A long, helical protein surface poses an awkward chemical problem. Its leucines, phenylalanines and methionines offer oily surface to bury, but among them lie glutamines and asparagines, whose amides need water or a hydrogen-bonding partner. The target here, a phasin family protein from Pseudomonadota, presents such a mixture to a three-helix minibinder. Every structure and binding outcome below is a computed prediction, and none has been measured in an experiment.

Target sequence: MTEQPFDHLKDQFKDQTEKFLGPTRELNKLTLSKLEQLASMQLASLRDYTEMNMRQLRAATDISGPQDLQDFFAKQQDFLKTVGEKLAGDAQAMASIGREFAEEAQKIATKGMPNT

Starting binder: SFAEVSKDAIDVTKAELKEAIKDKIDDDDDREKILEPLDNQFDVAIEIVEDVDDEADDDDDEDDLGGDLLGFFLHFFVVQFVQWNLVIIKILKN

Here is the predicted structure of the unmutated complex.
């Protein structure tokens, strides 16, 4: 008798383990990828906000009379609208990353949990 | 909340800046021409805080982490906005 029962059972266990651990590993890689994407976006946005703010700070230090004050505050309205648009864009980008994560995670979960 | 603290800081800064302008700028025409766009900038700043607060406080939103991160950027922006207006206050009081 050349057939070994433990070899067959070992193959079945190996297959079940890979079916479970494969989707778990995929989910972990997806999670890390999305966290890296969020972190990269946050750093880029922080740099952008910092540059915008430094330009305004320098403009404030150059004010030397009533006309400069009027010009500064008049320009501030348009500048703040730009900041608001960037905040809205960043919110939409973060929401998109979250939606992509949920969709891809669901695909991974359906691979690892077949229907009964 | 970030929104309430932010609006309070903006309001305090607005009041101090308007007082410094009224104390330093004696000409009525110059003062009015400065105070109008000043009011407009603070109105826009409040609108940004309110818009972001509405986005961040949606509990049905699947991106609760996104709401916390957006709150961080708002807080950073508000601190910087207050800071450059405090520079103007310091210039006016010199």
């Amino acid at each position: 008798m050349t057939e070994q029962p433990f070899d067959h059972l070992k193959d079945q266990f190996k297959d079940q383990t890979e079916k479970f651990l494969g989707p778990t590993r995929e989910l972990n890689k997806l999670t890390l990828s999305k966290l890296e994407q969020l972190a990269s976006m946050q750093l880029a946005s922080l740099r952008d906000y910092t540059e915008m703010n430094m330009r305004q700070l320098r403009a404030a230090t150059d004010i030397s009379g009533p006309q400069d004050l009027q010009d500064f505050f008049a320009k501030q309205q348009d500048f703040l609208k730009t900041v608001g648009e960037k905040l809205a864009g960043d919110a939409q980008a973060m929401a998109s990353i979250g939606r992509e994560f949920a969709e891809e995670a669901q695909k991974i979960a359906t691979k690892g949990m077949p229907n009964t | 909340s970030f929104a309430e603290v932010s609006k309070d800081a903006i309001d305090v800064t607005k009041a101090e800046l308007k007082e410094a302008i009224k104390d330093k700028i004696d000409d009525d025409d110059d003062r009015e021409k400065i105070l109008e766009p000043l009011d407009n900038q603070f109105d826009v700043a409040i609108e940004i805080v309110e818009d972001v607060d509405d986005e961040a406080d949606d509990d049905d939103d699947e991106d609760d982490l996104g709401g916390d991160l957006l709150g961080f950027f708002l807080h950073f922006f508000v601190v910087q906005f207050v800071q450059w207006n405090l520079v103007i206050i310091k210039i006016l009081k010199n």

In the starting model, the binder's third helix runs along the target from L38 and M94 at one end to T61 and I63 at the other. Its first two helices gather around target F73, and the second continues past target L80. Each variant is made from, and compared with, the best design so far, called the parent sequence.

The first variant, L70→M/F81→Q/L92→F, is predicted to be a far worse binder. In the parent's third helix, L70 rests against target A91 and M94, F81 against target L80, and L92 grazes target L69. The variant cannot be placed reliably on the target. Making F81 polar may spoil a hydrophobic contact, but the mutations cannot be judged separately.

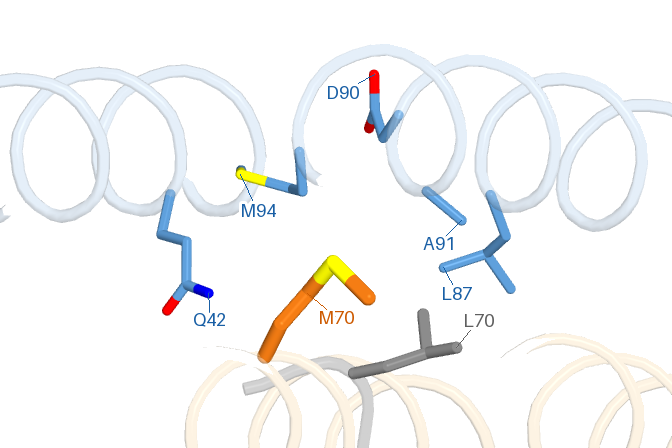
Binder L70→M near target L87, A91 and M94, with the old side chain gray, the new one orange and target residues blue. Throughout, dashed lines are the polar contacts of just the one model drawn; the description keeps to bonds found in a majority of the models.

Next comes L17→F, which in the model severely impairs binding. Binder L17, in the first helix, lies against target F73, and with phenylalanine there no dependable complex emerges. Pairing aromatic rings can be favorable, but this crowded spot may lack room for another.

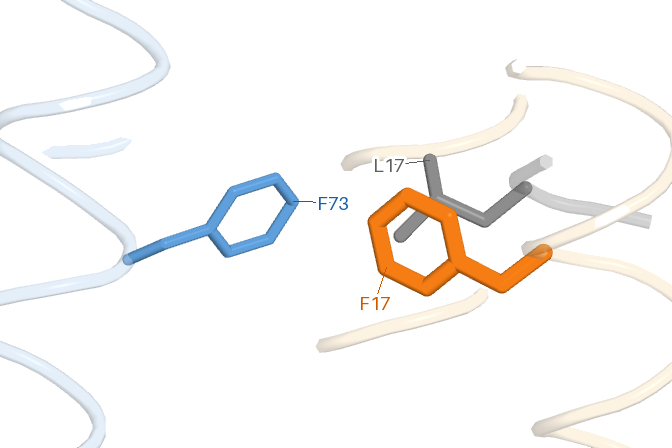
Binder L17→F beside target F73.

The L17→Q/I21→V/F77→W variant's predicted affinity sinks below the parent's. Binder Q17 still meets target F73, but the shorter V21 hardly reaches it. W77 keeps the old contacts with target L80 and V83, while other third-helix residues lose touch with target Y49 and N53. Thinner cover on target F73 and displacement by the bulky tryptophan are both plausible causes.

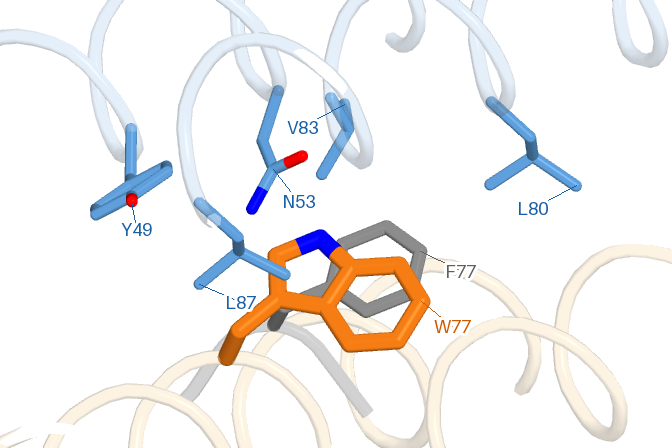
Binder F77→W among target Y49, N53, L80, V83 and L87.

For A45→S, the computed consequence for complex formation is essentially nil. This second-helix position only brushes target L80, as either alanine or serine, so a small hydroxyl probably has little to disturb.

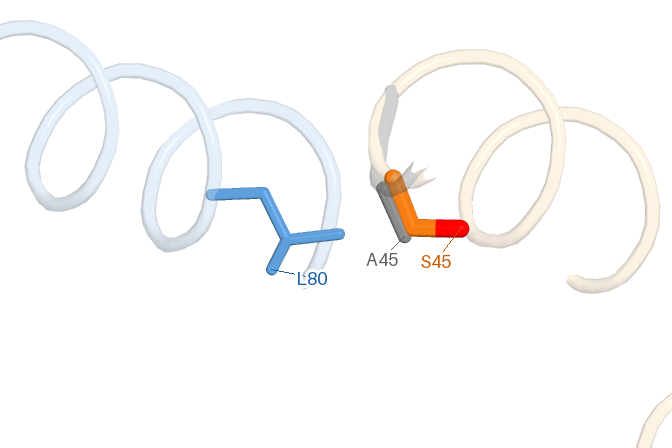
Binder A45→S near target L80.

L38→M seems to help binding, according to the prediction, and the variant becomes the parent sequence. Both side chains reach from the binder's second helix to target F73, so the contacts alone do not explain the gain. Methionine is unbranched and flexible, and may settle against the ring more comfortably than leucine.

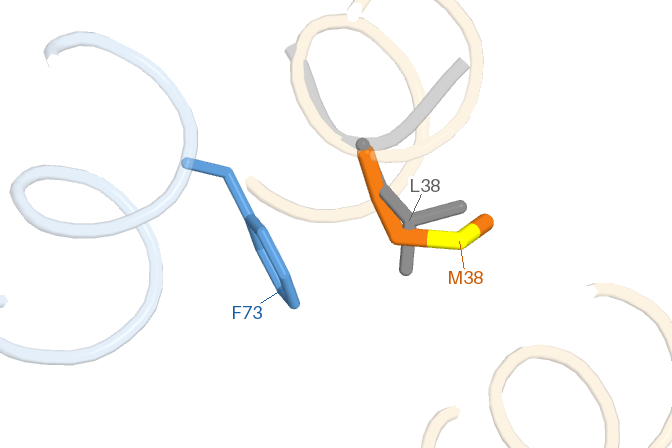
Binder L38→M against target F73.

L70→A is probably a neutral change for predicted binding, and the parent stays. Binder L70 touches target L87, A91 and M94, whereas alanine keeps only A91. The leucine evidently contributes less than its contacts suggest.

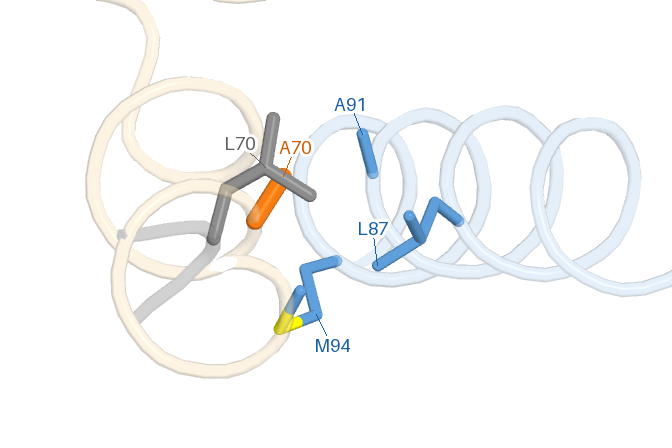
Binder L70→A facing target L87, A91 and M94.

The next mutation modeled is K33→Y, and it appears to weaken binding greatly. Binder K33, in the second helix, lies along target Q70. Tyrosine keeps that contact and adds a hydrogen bond to target Q67, so the contacts do not account for the loss. A new hydrogen bond does not guarantee a better design.

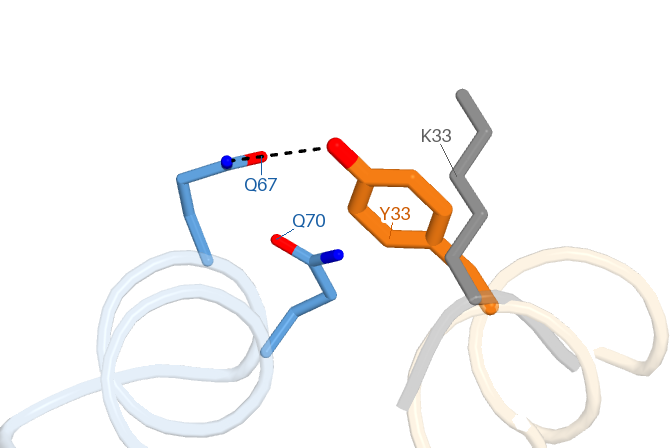
Binder K33→Y with target Q67 and Q70.

With E55→L, predicted affinity stays level with the parent's. The binder's glutamate, in the second helix, has no lasting contact with the target, and leucine merely skims target A88 and A91. That is presumably too little buried surface to matter.

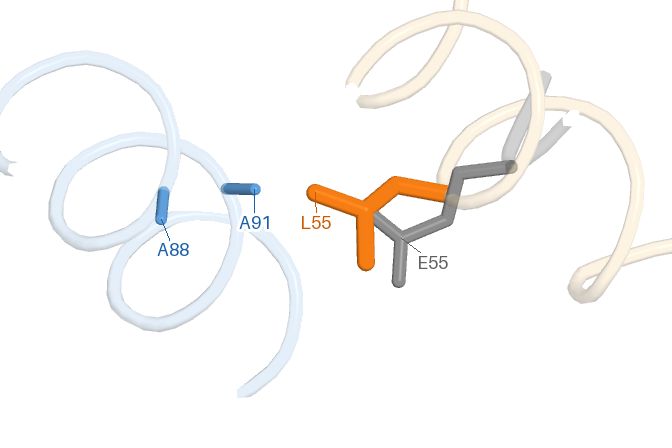
Binder E55→L near target A88 and A91.

Q41→F/N85→D/V87→S brings a large predicted loss in complex formation. In the parent, Q41 meets target F73 and Q76, N85 grazes target F73, and V87 lightly touches target L57, A60 and T61. The variant has no trustworthy binding arrangement. Added bulk and a new charge near target F73 could each be costly, as could the loss of valine's nonpolar surface.

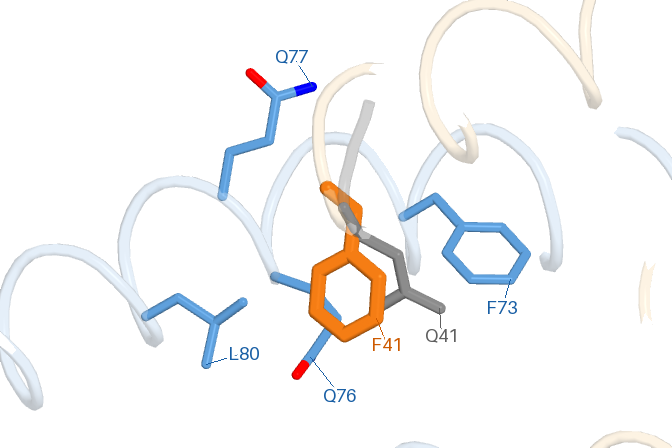
Binder Q41→F among target F73, Q76, Q77 and L80.

L70→T/F73→I/L92→K seems not to matter for predicted binding, although the binder shifts on the target. The binder's own F73, in the third helix, spans target M41, Q42, S45, Y49 and D90; isoleucine trades these for target L87. Neither T70 nor K92 holds a contact. New second-helix contacts with target Q77 and K81 may compensate, and the binder's ring at position 73 looks dispensable.

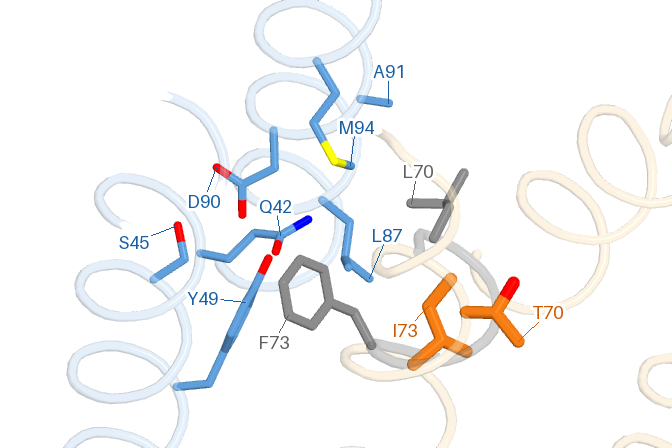
Binder F73→I/L70→T near target Q42, Y49, L87, A91 and M94.

L17→V/L69→R/F72→Y is expected to be a much worse binder. Binder V17 scarcely reaches target F73. In the third helix, L69 touches target L38, Q42 and M94, but arginine keeps only M94, and Y72 gives up phenylalanine's faint contact with target L46. Each mutation thins a nonpolar contact, so the blame may be shared.

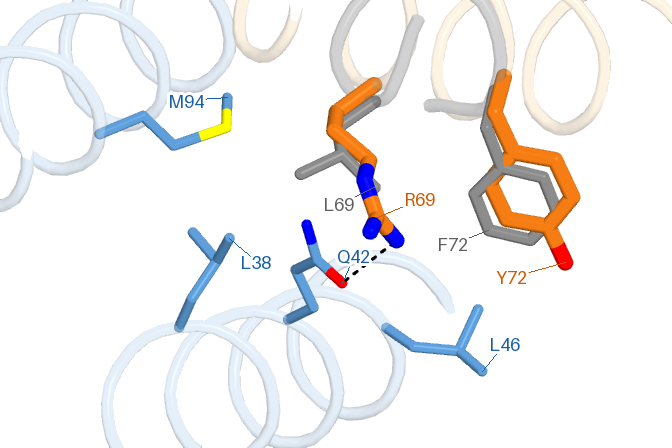
Binder L69→R/F72→Y near target L38, Q42, L46 and M94.

Modeled on its own, E62→I appears to leave binding unaffected. Neither side chain at this third-helix position makes steady contact with the target, which fits the indifference. The parent is retained.

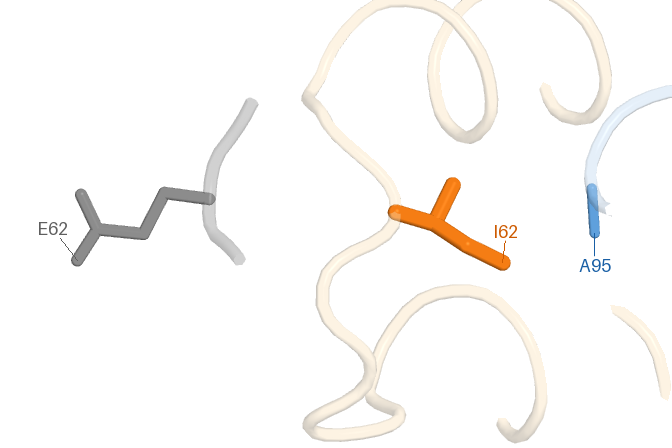
Binder E62→I near target A95, with the old binder superimposed on the new pose.

The D30→E/E62→I/F73→N variant's predicted affinity rises above the parent's, and all three mutations are carried forward. Binder E30, in the second helix, stays against target P66, and I62 grazes target A91. Binder N73 keeps contact with target Y49 and forms a hydrogen bond to target Q42, while binder F72 settles onto target L46. An amide may suit this partly polar patch better than a ring does. Since E62→I alone was neutral, the gain probably involves the other mutations, though neither is tested alone.

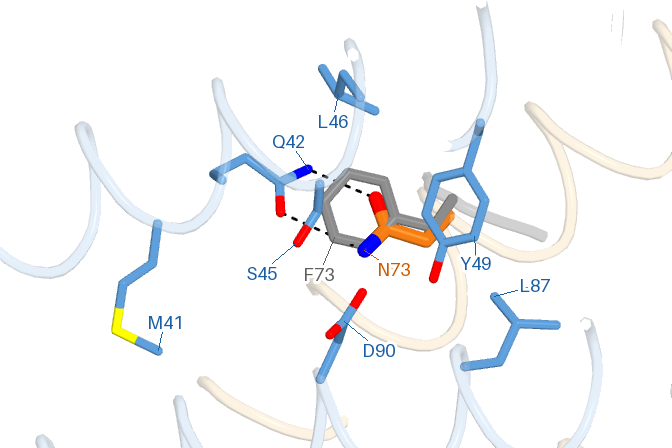
Binder F73→N among target Q42, S45, L46 and Y49.

For L17→A/D63→A/Q83→F, the computed result is a loss of binding. Binder A17 no longer reaches target F73, and A63, in the third helix, drops aspartate's contact with target A95. F83 leans more firmly on target L57 than glutamine did, apparently without making up the difference. Every variant that replaces L17 has fared worse, although only L17→F isolates that position.

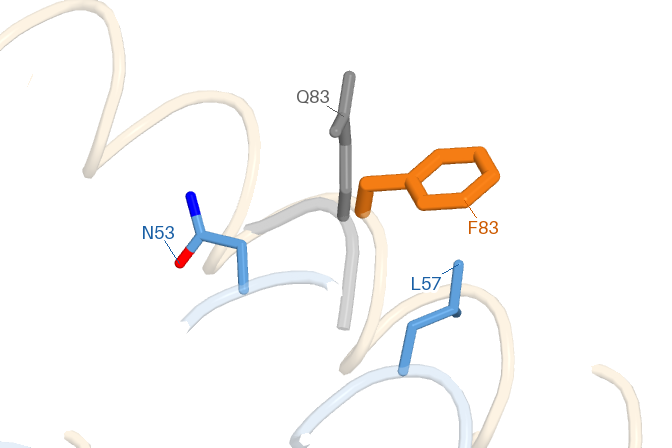
Binder Q83→F beside target N53 and L57.

E30→L/I34→W/N40→V seems to hurt predicted binding badly. All three positions lie in the binder's second helix. L30 leaves target P66, while V40 makes firmer contact with target Q77. Binder I34 nestles among target P66, L69, Q70 and F73, and tryptophan retains the others but loses F73. The large ring may fit this corner poorly, though its effect is not isolated.

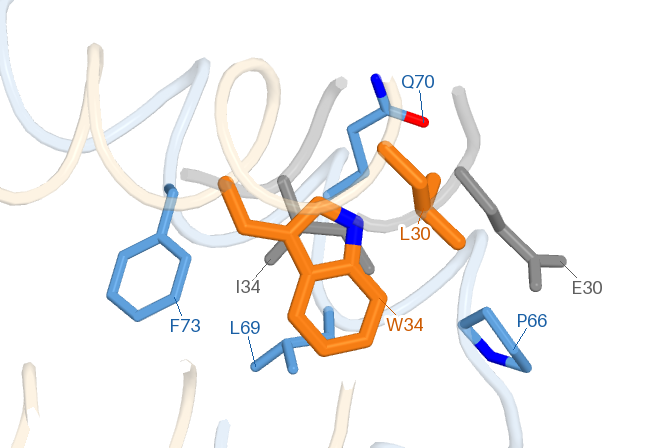
Binder I34→W/E30→L with target P66, L69, Q70 and F73.

L69→A/L74→V/Q83→R probably binds about as well as the parent in the model, and is not kept. Along the binder's third helix, A69 still touches target M94, V74 sits more firmly against target L87, and R83 makes no steady contact. Binder Q80 gains a hydrogen bond to target N53. Small gains and losses may cancel, and position 69 evidently need not be large.

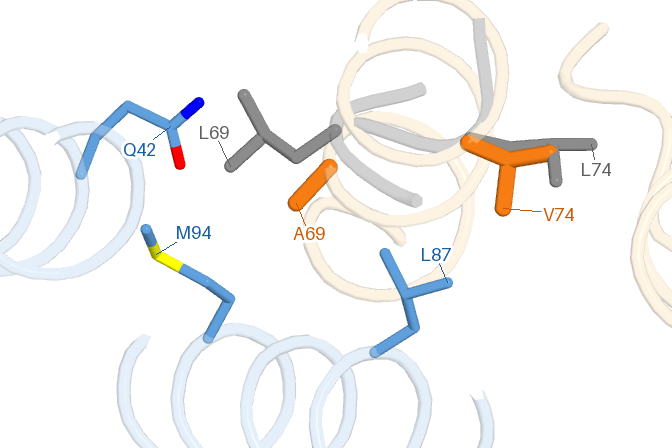
Binder L69→A/L74→V near target Q42, L87 and M94.

What is modeled next is V44→E/L70→A/W84→V, which appears to enhance binding and becomes the parent sequence. Binder E44, in the second helix, keeps contact with target L80 and adds a hydrogen bond to target Q77. A70 only brushes target A91 and M94. In the third helix, W84 had hydrogen-bonded to target N53 and reached F79; valine gives these up, keeps target Q56 and L57, and meets target F72.

Nearby, binder Q83 now hydrogen-bonds to target N53, and binder Q41 to target Q76. Removing the bulky tryptophan may let these polar groups pair up, but the credit belongs to the combination, since only L70→A was tried alone, with a neutral result on an earlier parent.

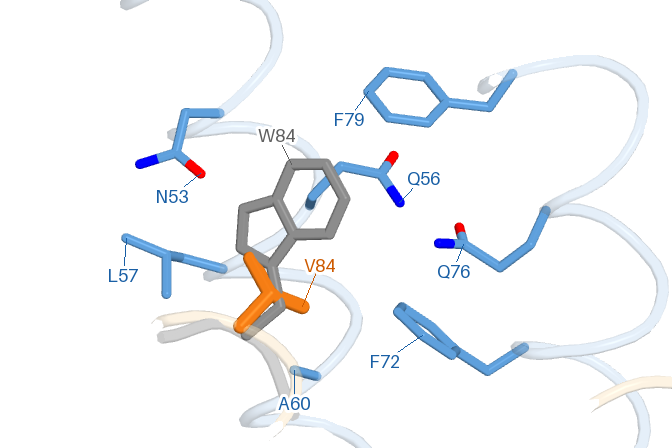
Binder W84→V among target N53, Q56, L57, F72 and F79.

The V12→D/P37→A/D59→I variant's predicted affinity remains level with the parent's. Binder position 12, in the first helix, makes no steady contact, and A37, in the second, meets target F73 as proline did. I59, in a loop, gains target A91 and A95, but the hydrogen bond from binder Q41 to target Q76 disappears, as does binder I91's contact with target T61. The changes may offset each other, and the parent stays.

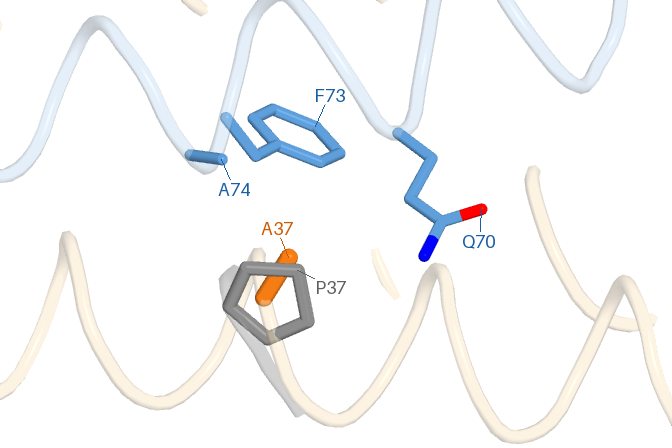
Binder P37→A near target Q70, F73 and A74.

The best design overall therefore carries D30→E/L38→M/V44→E/E62→I/L70→A/F73→N/W84→V. It is predicted to bind far better than the starting design, with a confidently modeled interface.

Final binder: SFAEVSKDAIDVTKAELKEAIKDKIDDDDEREKILEPMDNQFDEAIEIVEDVDDEADDDDDIDDLGGDLAGFNLHFFVVQFVQVNLVIIKILKN

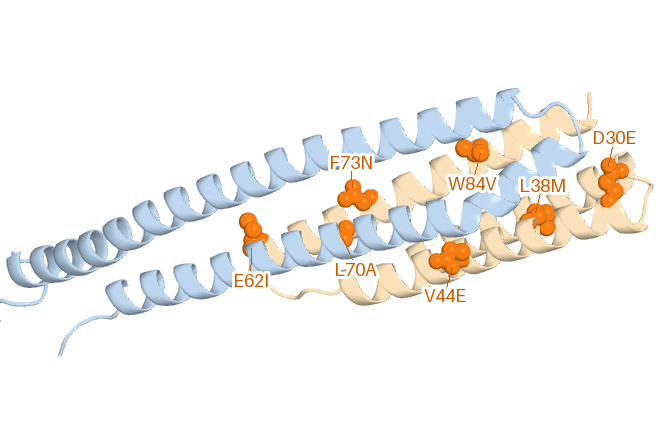
The final complex, with the target pale blue, the binder pale orange and side chains that differ from the start as orange spheres.

The predictions favor a close-fitting shell of medium-sized nonpolar side chains around target F73. Binder L17, I34, M38 and I88 supply it, with methionine preferred to leucine at 38. Binder I48, F77 and F81 cover target L80, and F72 and F76 cover target L46. These aromatic residues persist in the best design, though none is tested alone.

Where the target presents amides, the favored design answers with polar side chains: binder N73 for target Q42, E44 for Q77, Q41 for Q76 and Q83 for N53. Beside them, a compact valine at binder position 84 serves against target L57 and F72. Most of these choices rest on combined mutations, so they are best taken as a set. Binder positions 45, 55, 62 and 70 tolerate the changes tried singly.

The predictions argue against replacing binder L17 and against introducing large rings around target F73 and Q70. Aromatics at binder positions 17 and 33 each cause a large predicted loss alone, and those at 34 and 41 do so in combination. Adding hydrophobic side chains at the rim brings little by itself; this target appears to reward good fit and well-paired polar groups more than bulk.